The target is an Apple domain-containing protein from Rotaria sp. Silwood2, possibly a single domain of it.

Target sequence: MIMSSMIDVEFRCPNASCYPLAKISVSRLLYCQTACLAQERCRTINFHQSNNLCELFAEVPDNNDTILANTGTVLMTIIDGTRVPFD

Starting minibinder: MKEELREFIKAIADAIGIPMKSSERRRSRLIALAELYSQLKDGETNHDPIHGMTVKRKGNTLILTHKGETRRFNLSFIRKAVENKEYDVFLDDQ

Here is the predicted structure of the unmutated complex.
């Protein structure tokens, strides 16, 4: 699988030039994942289980300032350069 | 089964504008999409408003709609190919 997940955290933009590519309402994490995978620029999602909010970002978490504790939120990132099933 | 997965991935690639002869990163995204779509529950619909693509599961059929054209795929064959990691569909497309 080319996405990794972290539970009970969310991605926070590191600066003002970072903002969500999209915010969509979806009933399942699966639909948040497909939205990101279909969007070429998407690298990271926040899925908020409490209100079914899926946020898509073009940036990845790279330090502690970009990852915040948030109970009930799933953070997922695209893993570039990982081995794929073709390996 | 492998042919069905290949055709499903081709349909996804066409819908989102990614050629089958594309980078490993893009190919990995196509495979992941096919894997996730195979996990739809009976009667579920996933809609991509950016690309105008809809994937719906109706029983053992995955139904892909794009630009008013509908294509149907055998879910069991796709799932078996995914389970067996038969992802060489890009290499067989000569």
């Amino acid at each position: 699988m080319i996405m990794s997940s972290m539970i009970d955290v969310e991605f926070r933009c590191p600066n003002a030039s970072c903002y969500p590519l999209a915010k969509i309402s979806v009933s399942r994490l699966l639909y948040c994942q497909t939205a990101c995978l279909a969007q070429e620029r998407c690298r990271t999602i926040n899925f908020h289980q409490s209100n079914n909010l899926c946020e898509l970002f073009a940036e990845v978490p790279d330090n502690n300032d970009t990852i915040l504790a948030n109970t009930g939120t799933v953070l997922m990132t695209i893993i570039d350069g990982t081995r794929v099933p073709f390996d | 089964m492998k042919e069905e997965l290949r055709e499903f991935i081709k349909a996804i690639a066409d819908a989102i504008g990614i050629p089958m002869k594309s980078s490993e990163r893009r190919r990995s995204r196509l495979i992941a999409l096919a894997e996730l779509y195979s996990q739809l529950k009976d009667g579920e619909t996933n809609h991509d408003p950016i690309h105008g693509m809809t994937v719906k599961r109706k029983g053992n059929t995955l139904i892909l709609t794009h630009k008013g054209e509908t294509r149907r795929f055998n879910l069991s064959f796709i799932r078996k190919a995914v389970e067996n990691k038969e992802y060489d569909v890009f290499l067989d497309d000569q």

All structures and binding effects here are model predictions, and experiments might show something different.

The first candidate combined R29M, in the binder's second helix, with L40F, in a loop, and was expected to hurt binding. R29 had hydrogen-bonded to the target backbone at C36, L37, Q39 and C42, while L40 had rested against the target's Y31. The variant had no reliable predicted binding mode. Methionine cannot replace arginine's hydrogen bonds, a plausible cause, though L40F may have contributed.

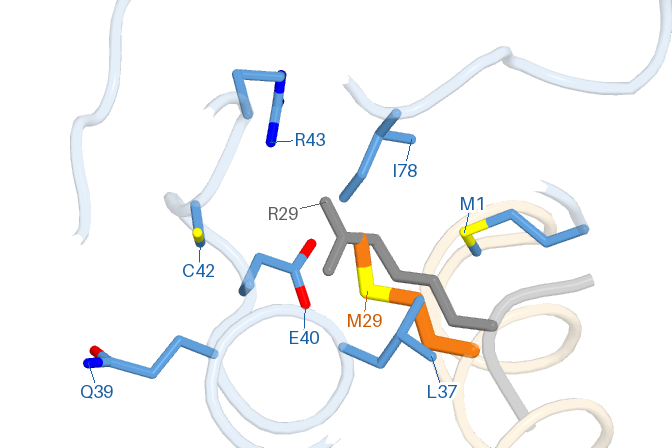
R29M beside target residues including L37, Q39, E40 and C42, with the old side chain gray, the new one orange and the target's residues blue. These views use one predicted model apiece and draw its polar contacts as dashes; only those that persist from model to model count as bonds in the text.

E24Q, also in the second helix, was expected to make little difference. The glutamate had no consistent contact with the target. Glutamine leaned against the target's V84 without apparent benefit, so the starting design remained the current lead.

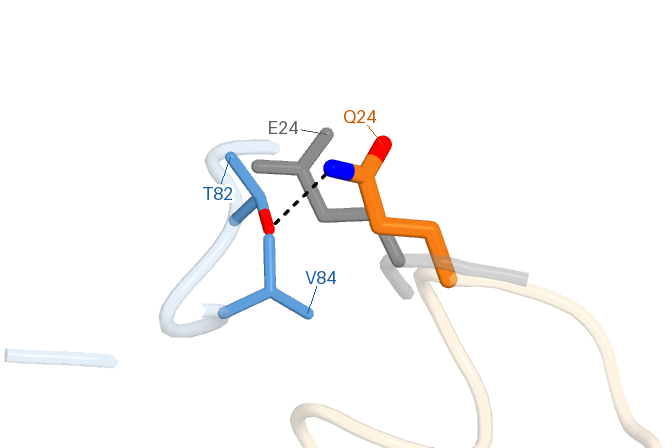
E24Q with the target's T82 and V84.

The loop change I18M was expected to help, and became the current lead. Isoleucine had made no lasting contact, whereas the longer, more flexible methionine lay against the target's A38 and E40, which probably explains the gain. Elsewhere, the binder's R26 and P49 settled against the target's E40 and I24, respectively, while its L36 and L40 lost touch with the target's Q33 and Y31.

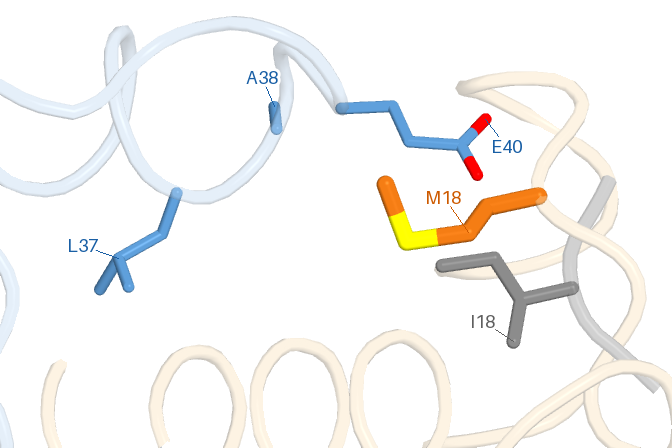
I18M with the target's L37, A38 and E40.

Next came S22K, in a loop, with N46S, in the first strand. The pair was expected to help, and both were carried forward. Position 22 made no stable contact before or after. Serine at 46 still sat against the target's Y31 but gave up asparagine's hydrogen bond to the target's T34. These contacts do not explain the gain, and neither change can be credited alone.

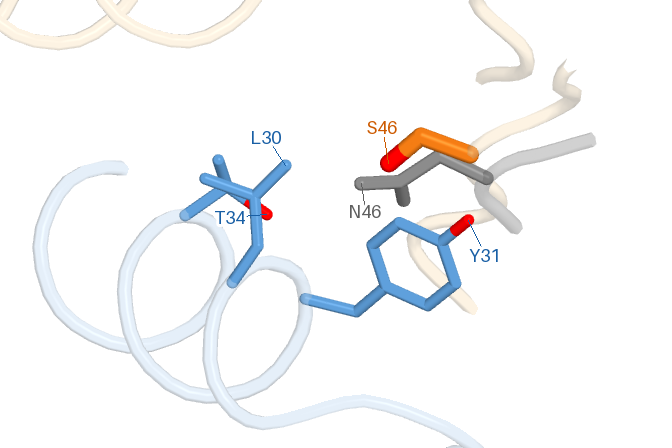
N46S with the target's L30, Y31 and T34.

Pairing L33F in the second helix with P49A in a loop was expected to hurt badly. L33 had nestled against the target's T34, L37 and A38, and P49 against its I24, but the variant could not be placed on the target with confidence. Phenylalanine may have been too bulky, or losing proline may have loosened the loop.

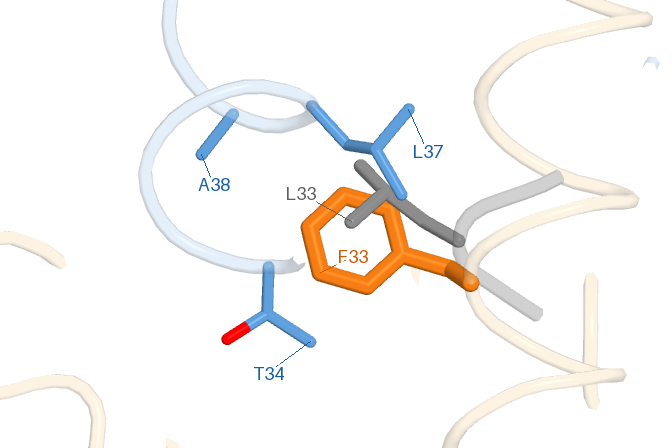
L33F with the target's T34, L37 and A38.

L33Q alone was expected to help, and took over as the current lead. Glutamine no longer packed against the target's T34, but stayed against L37 and A38 and added a hydrogen bond to the L37 backbone. The binder's L36 also regained contact with the target's Q33. The site seems to suit a slender side chain whose polar tip can reach the backbone.

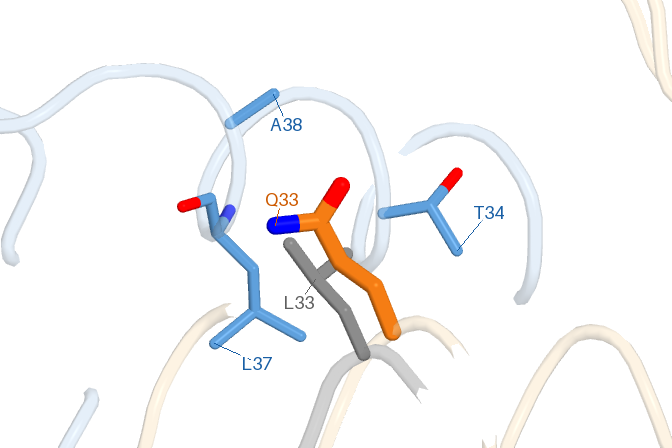
L33Q with the target's T34, L37 and A38.

R26N, in the second helix, was expected to hurt. Arginine had lain against the target's E40 and formed a salt bridge with it. The shorter, neutral asparagine only grazed that glutamate, suggesting that reach and positive charge were useful here.

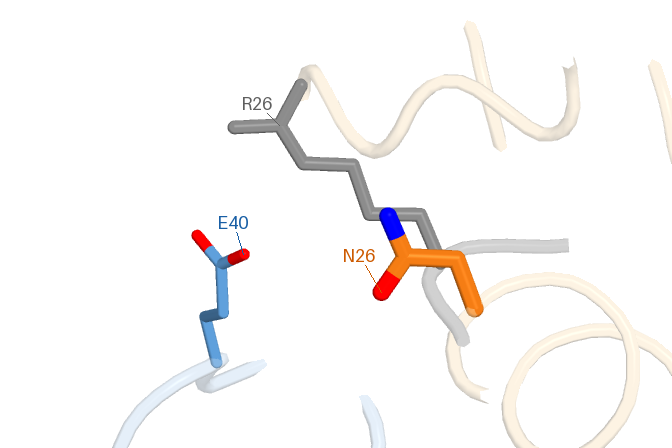
R26N with the target's E40.

Returning to the first strand, S46D was expected to hurt binding. Like serine, aspartate sat against the target's Y31, and it also restored the hydrogen bond to T34. However, the binder's Q33 lost its bond to the target's L37 backbone. That trade may have been unfavorable, or the new charge may have been costly to shield from water.

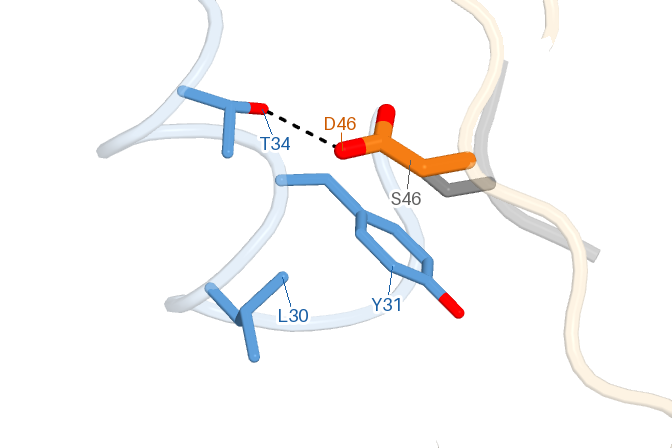
S46D with the target's L30, Y31 and T34.

No real effect was expected from R6K, in the first helix. It preserved the positive charge at a position where neither residue engaged the target, and it was not kept.

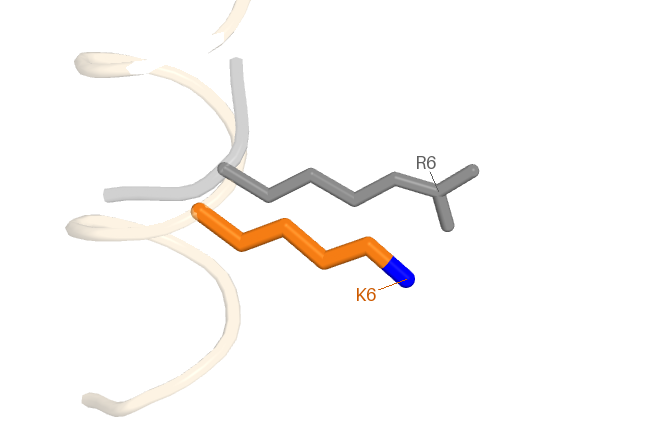
R6K, with no target residue close enough to be drawn.

E44D in the first strand, together with the loop change P49I, was expected to hurt severely. E44 had formed a salt bridge with the target's R28 and had both packed against and hydrogen-bonded to its Y31, while P49 had touched its I24. No trustworthy complex emerged. Aspartate keeps the charge but may be too short to reach those partners. Losing the rigid proline, as in the earlier P49A candidate, could equally be responsible.

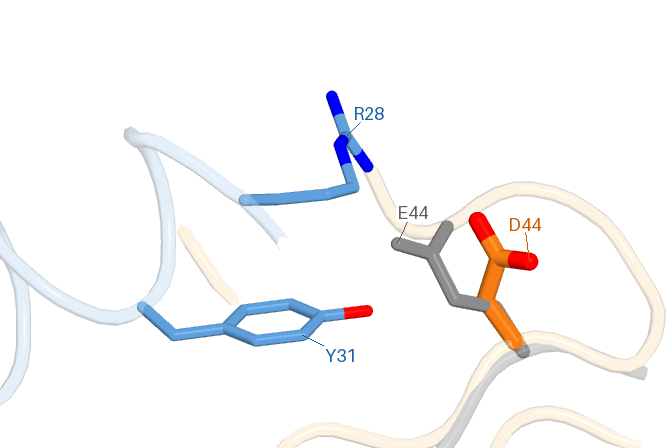
E44D, laid onto the earlier design's pose, with the target's R28 and Y31.

A candidate with E83K in the third helix and K85G in a loop was expected to leave binding much the same. Despite the altered charges, neither position had a persistent target contact before or after, and the current lead stood.

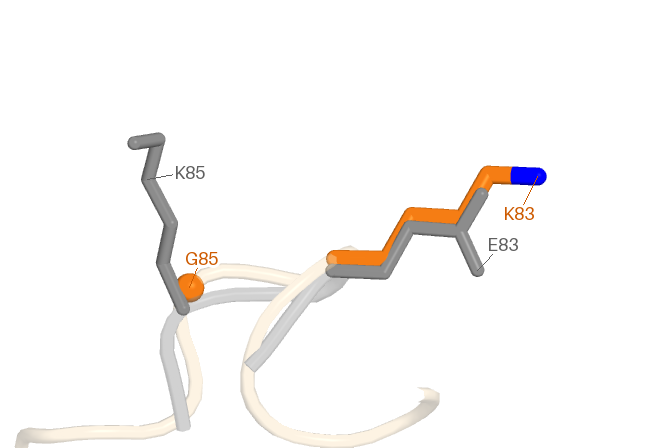
E83K and K85G, with no target residue near enough to be drawn.

D48N in the first strand and D93E in the fourth helix were together expected to help, giving a new current lead. D48 had brushed the target's A35 and A38, and asparagine brushed T34 as well. Position 93 made no regular contact in either form. Removing a charge beside those alanines could be favorable, but such faint contacts explain little, and the changes were not tried separately.

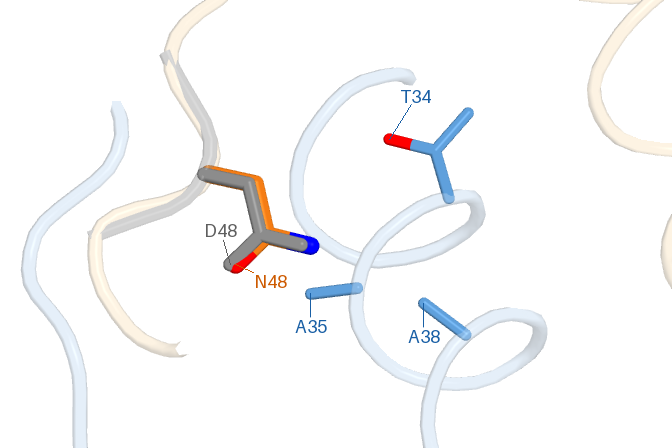
D48N with the target's T34, A35 and A38.

Combining M18K in the loop with R29T in the second helix was expected to hurt greatly. M18 had covered the target's A38 and E40, and R29 had bonded to the target backbone at C36, Q39 and C42. The variant's placement was too uncertain to read new contacts from. Threonine is probably too short for arginine's role, and lysine may have been a poor substitute for methionine's nonpolar packing.

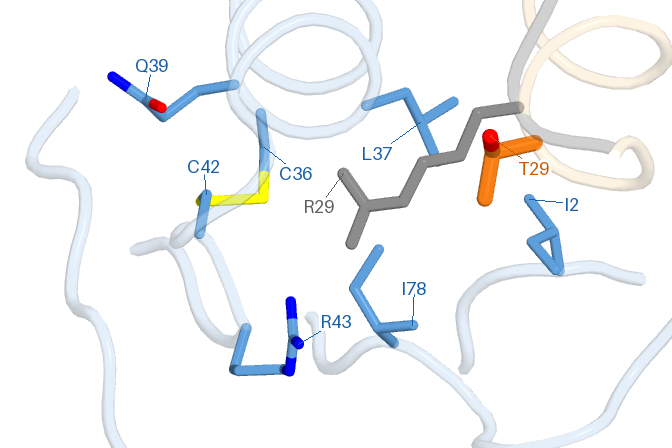
R29T with target residues including C36, L37, Q39 and C42.

For R25S, in the second helix, the expected effect was roughly neutral. R25 had hydrogen-bonded to the backbone of the target's E40, but also sat near the positively charged target residue R43. Serine only skimmed the target's M1. Losing the bond and relieving the repulsion may have canceled out, and arginine stayed.

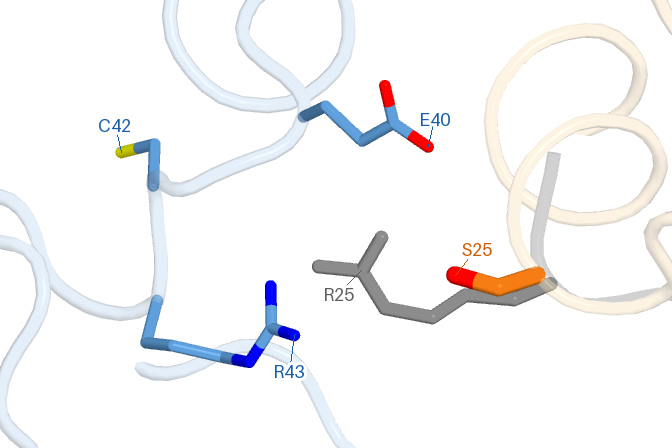
R25S with the target's E40, C42 and R43.

M18Y with R29D, again in the loop and second helix, was expected to hurt substantially. Tyrosine kept methionine's packing on the target's A38 and E40 and added hydrogen bonds to the backbone of L37 and E40, while the binder's A32 gained contact with the target's I2. Aspartate, however, lost all of arginine's backbone bonds and made only glancing contact with the target's I2 and L37. That loss seems the likelier cause, since an acidic side chain is a poor partner for backbone carbonyls, though neither change was isolated.

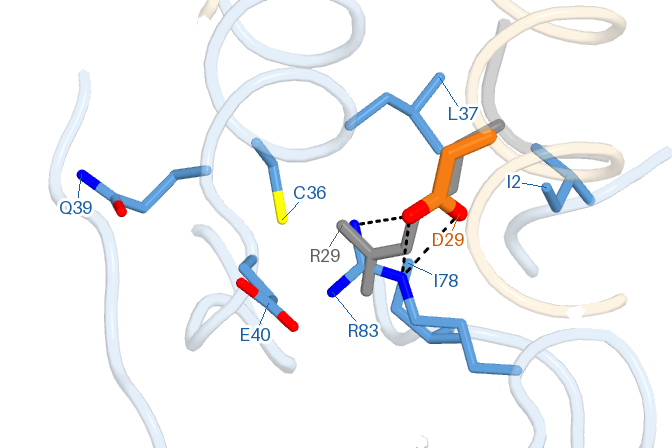
R29D with target residues including I2, C36, L37, Q39 and E40.

The loop change I50R was expected to hurt. Isoleucine had packed against the target's I24, and arginine exchanged that contact for a hydrogen bond to the target's Q39. The polar bond apparently did not make up for the lost hydrophobic contact.

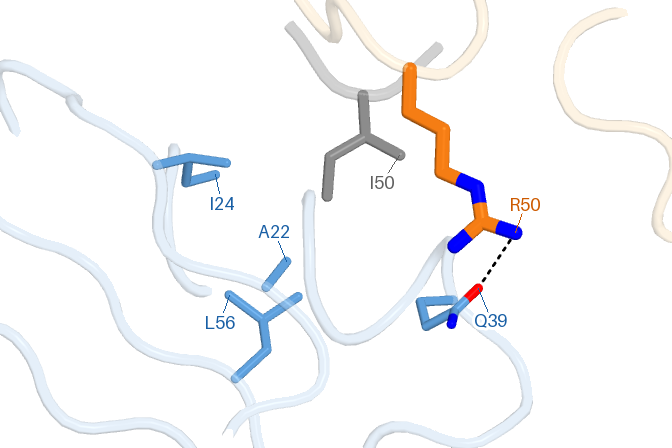
I50R with the target's A22, I24, Q39 and L56.

The best design overall carried I18M, S22K, L33Q, N46S, D48N and D93E. It had a confidently modelled interface and was predicted to bind far better than the starting design.

Final sequence: MKEELREFIKAIADAIGMPMKKSERRRSRLIAQAELYSQLKDGETSHNPIHGMTVKRKGNTLILTHKGETRRFNLSFIRKAVENKEYDVFLDEQ

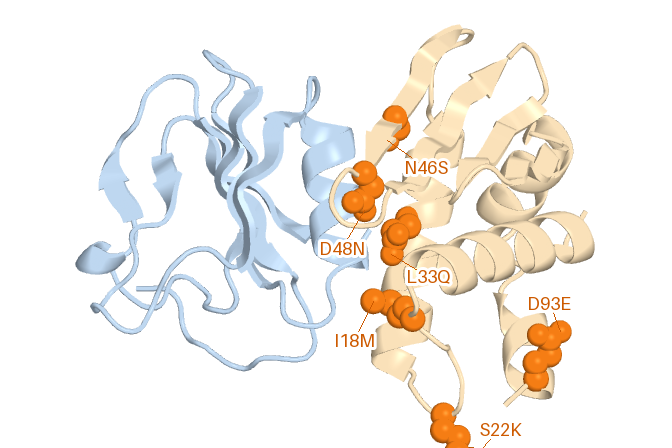
The whole final complex, with the target pale blue, the binder pale orange and the side chains that differ from the start shown as orange spheres.

The predictions favor a binder that covers the target helix from L30 to A38 and offers hydrogen bonds to the backbone around its end. Arginine at binder position 29 appears central to this, even with the target's R43 nearby. Every candidate that replaced it fared worse, although each carried a second change. Single changes support glutamine at 33 for reaching the target's L37 backbone, methionine at 18 for packing on its A38 and E40, and arginine at 26 for pairing with E40.

Along the rest of the interface, the binder's L36 and Y37 supply bulky side chains against the target's T34, and its E44 provides a long acidic one for the target's R28 and Y31. The models prefer a hydrophobic residue at 50 against the target's I24, and proline at 49 is worth keeping, though it was only replaced in paired changes. The small, neutral residues S46 and N48 also belonged to favorable pairs.

The predictions argue against shortening the arginines at 26 and 29, adding charge at 46 or 50, and, less certainly, putting an aromatic ring at 33 or a shorter acid at 44. An extra hydrogen bond was no guarantee of better predicted binding when an existing contact was lost along the way.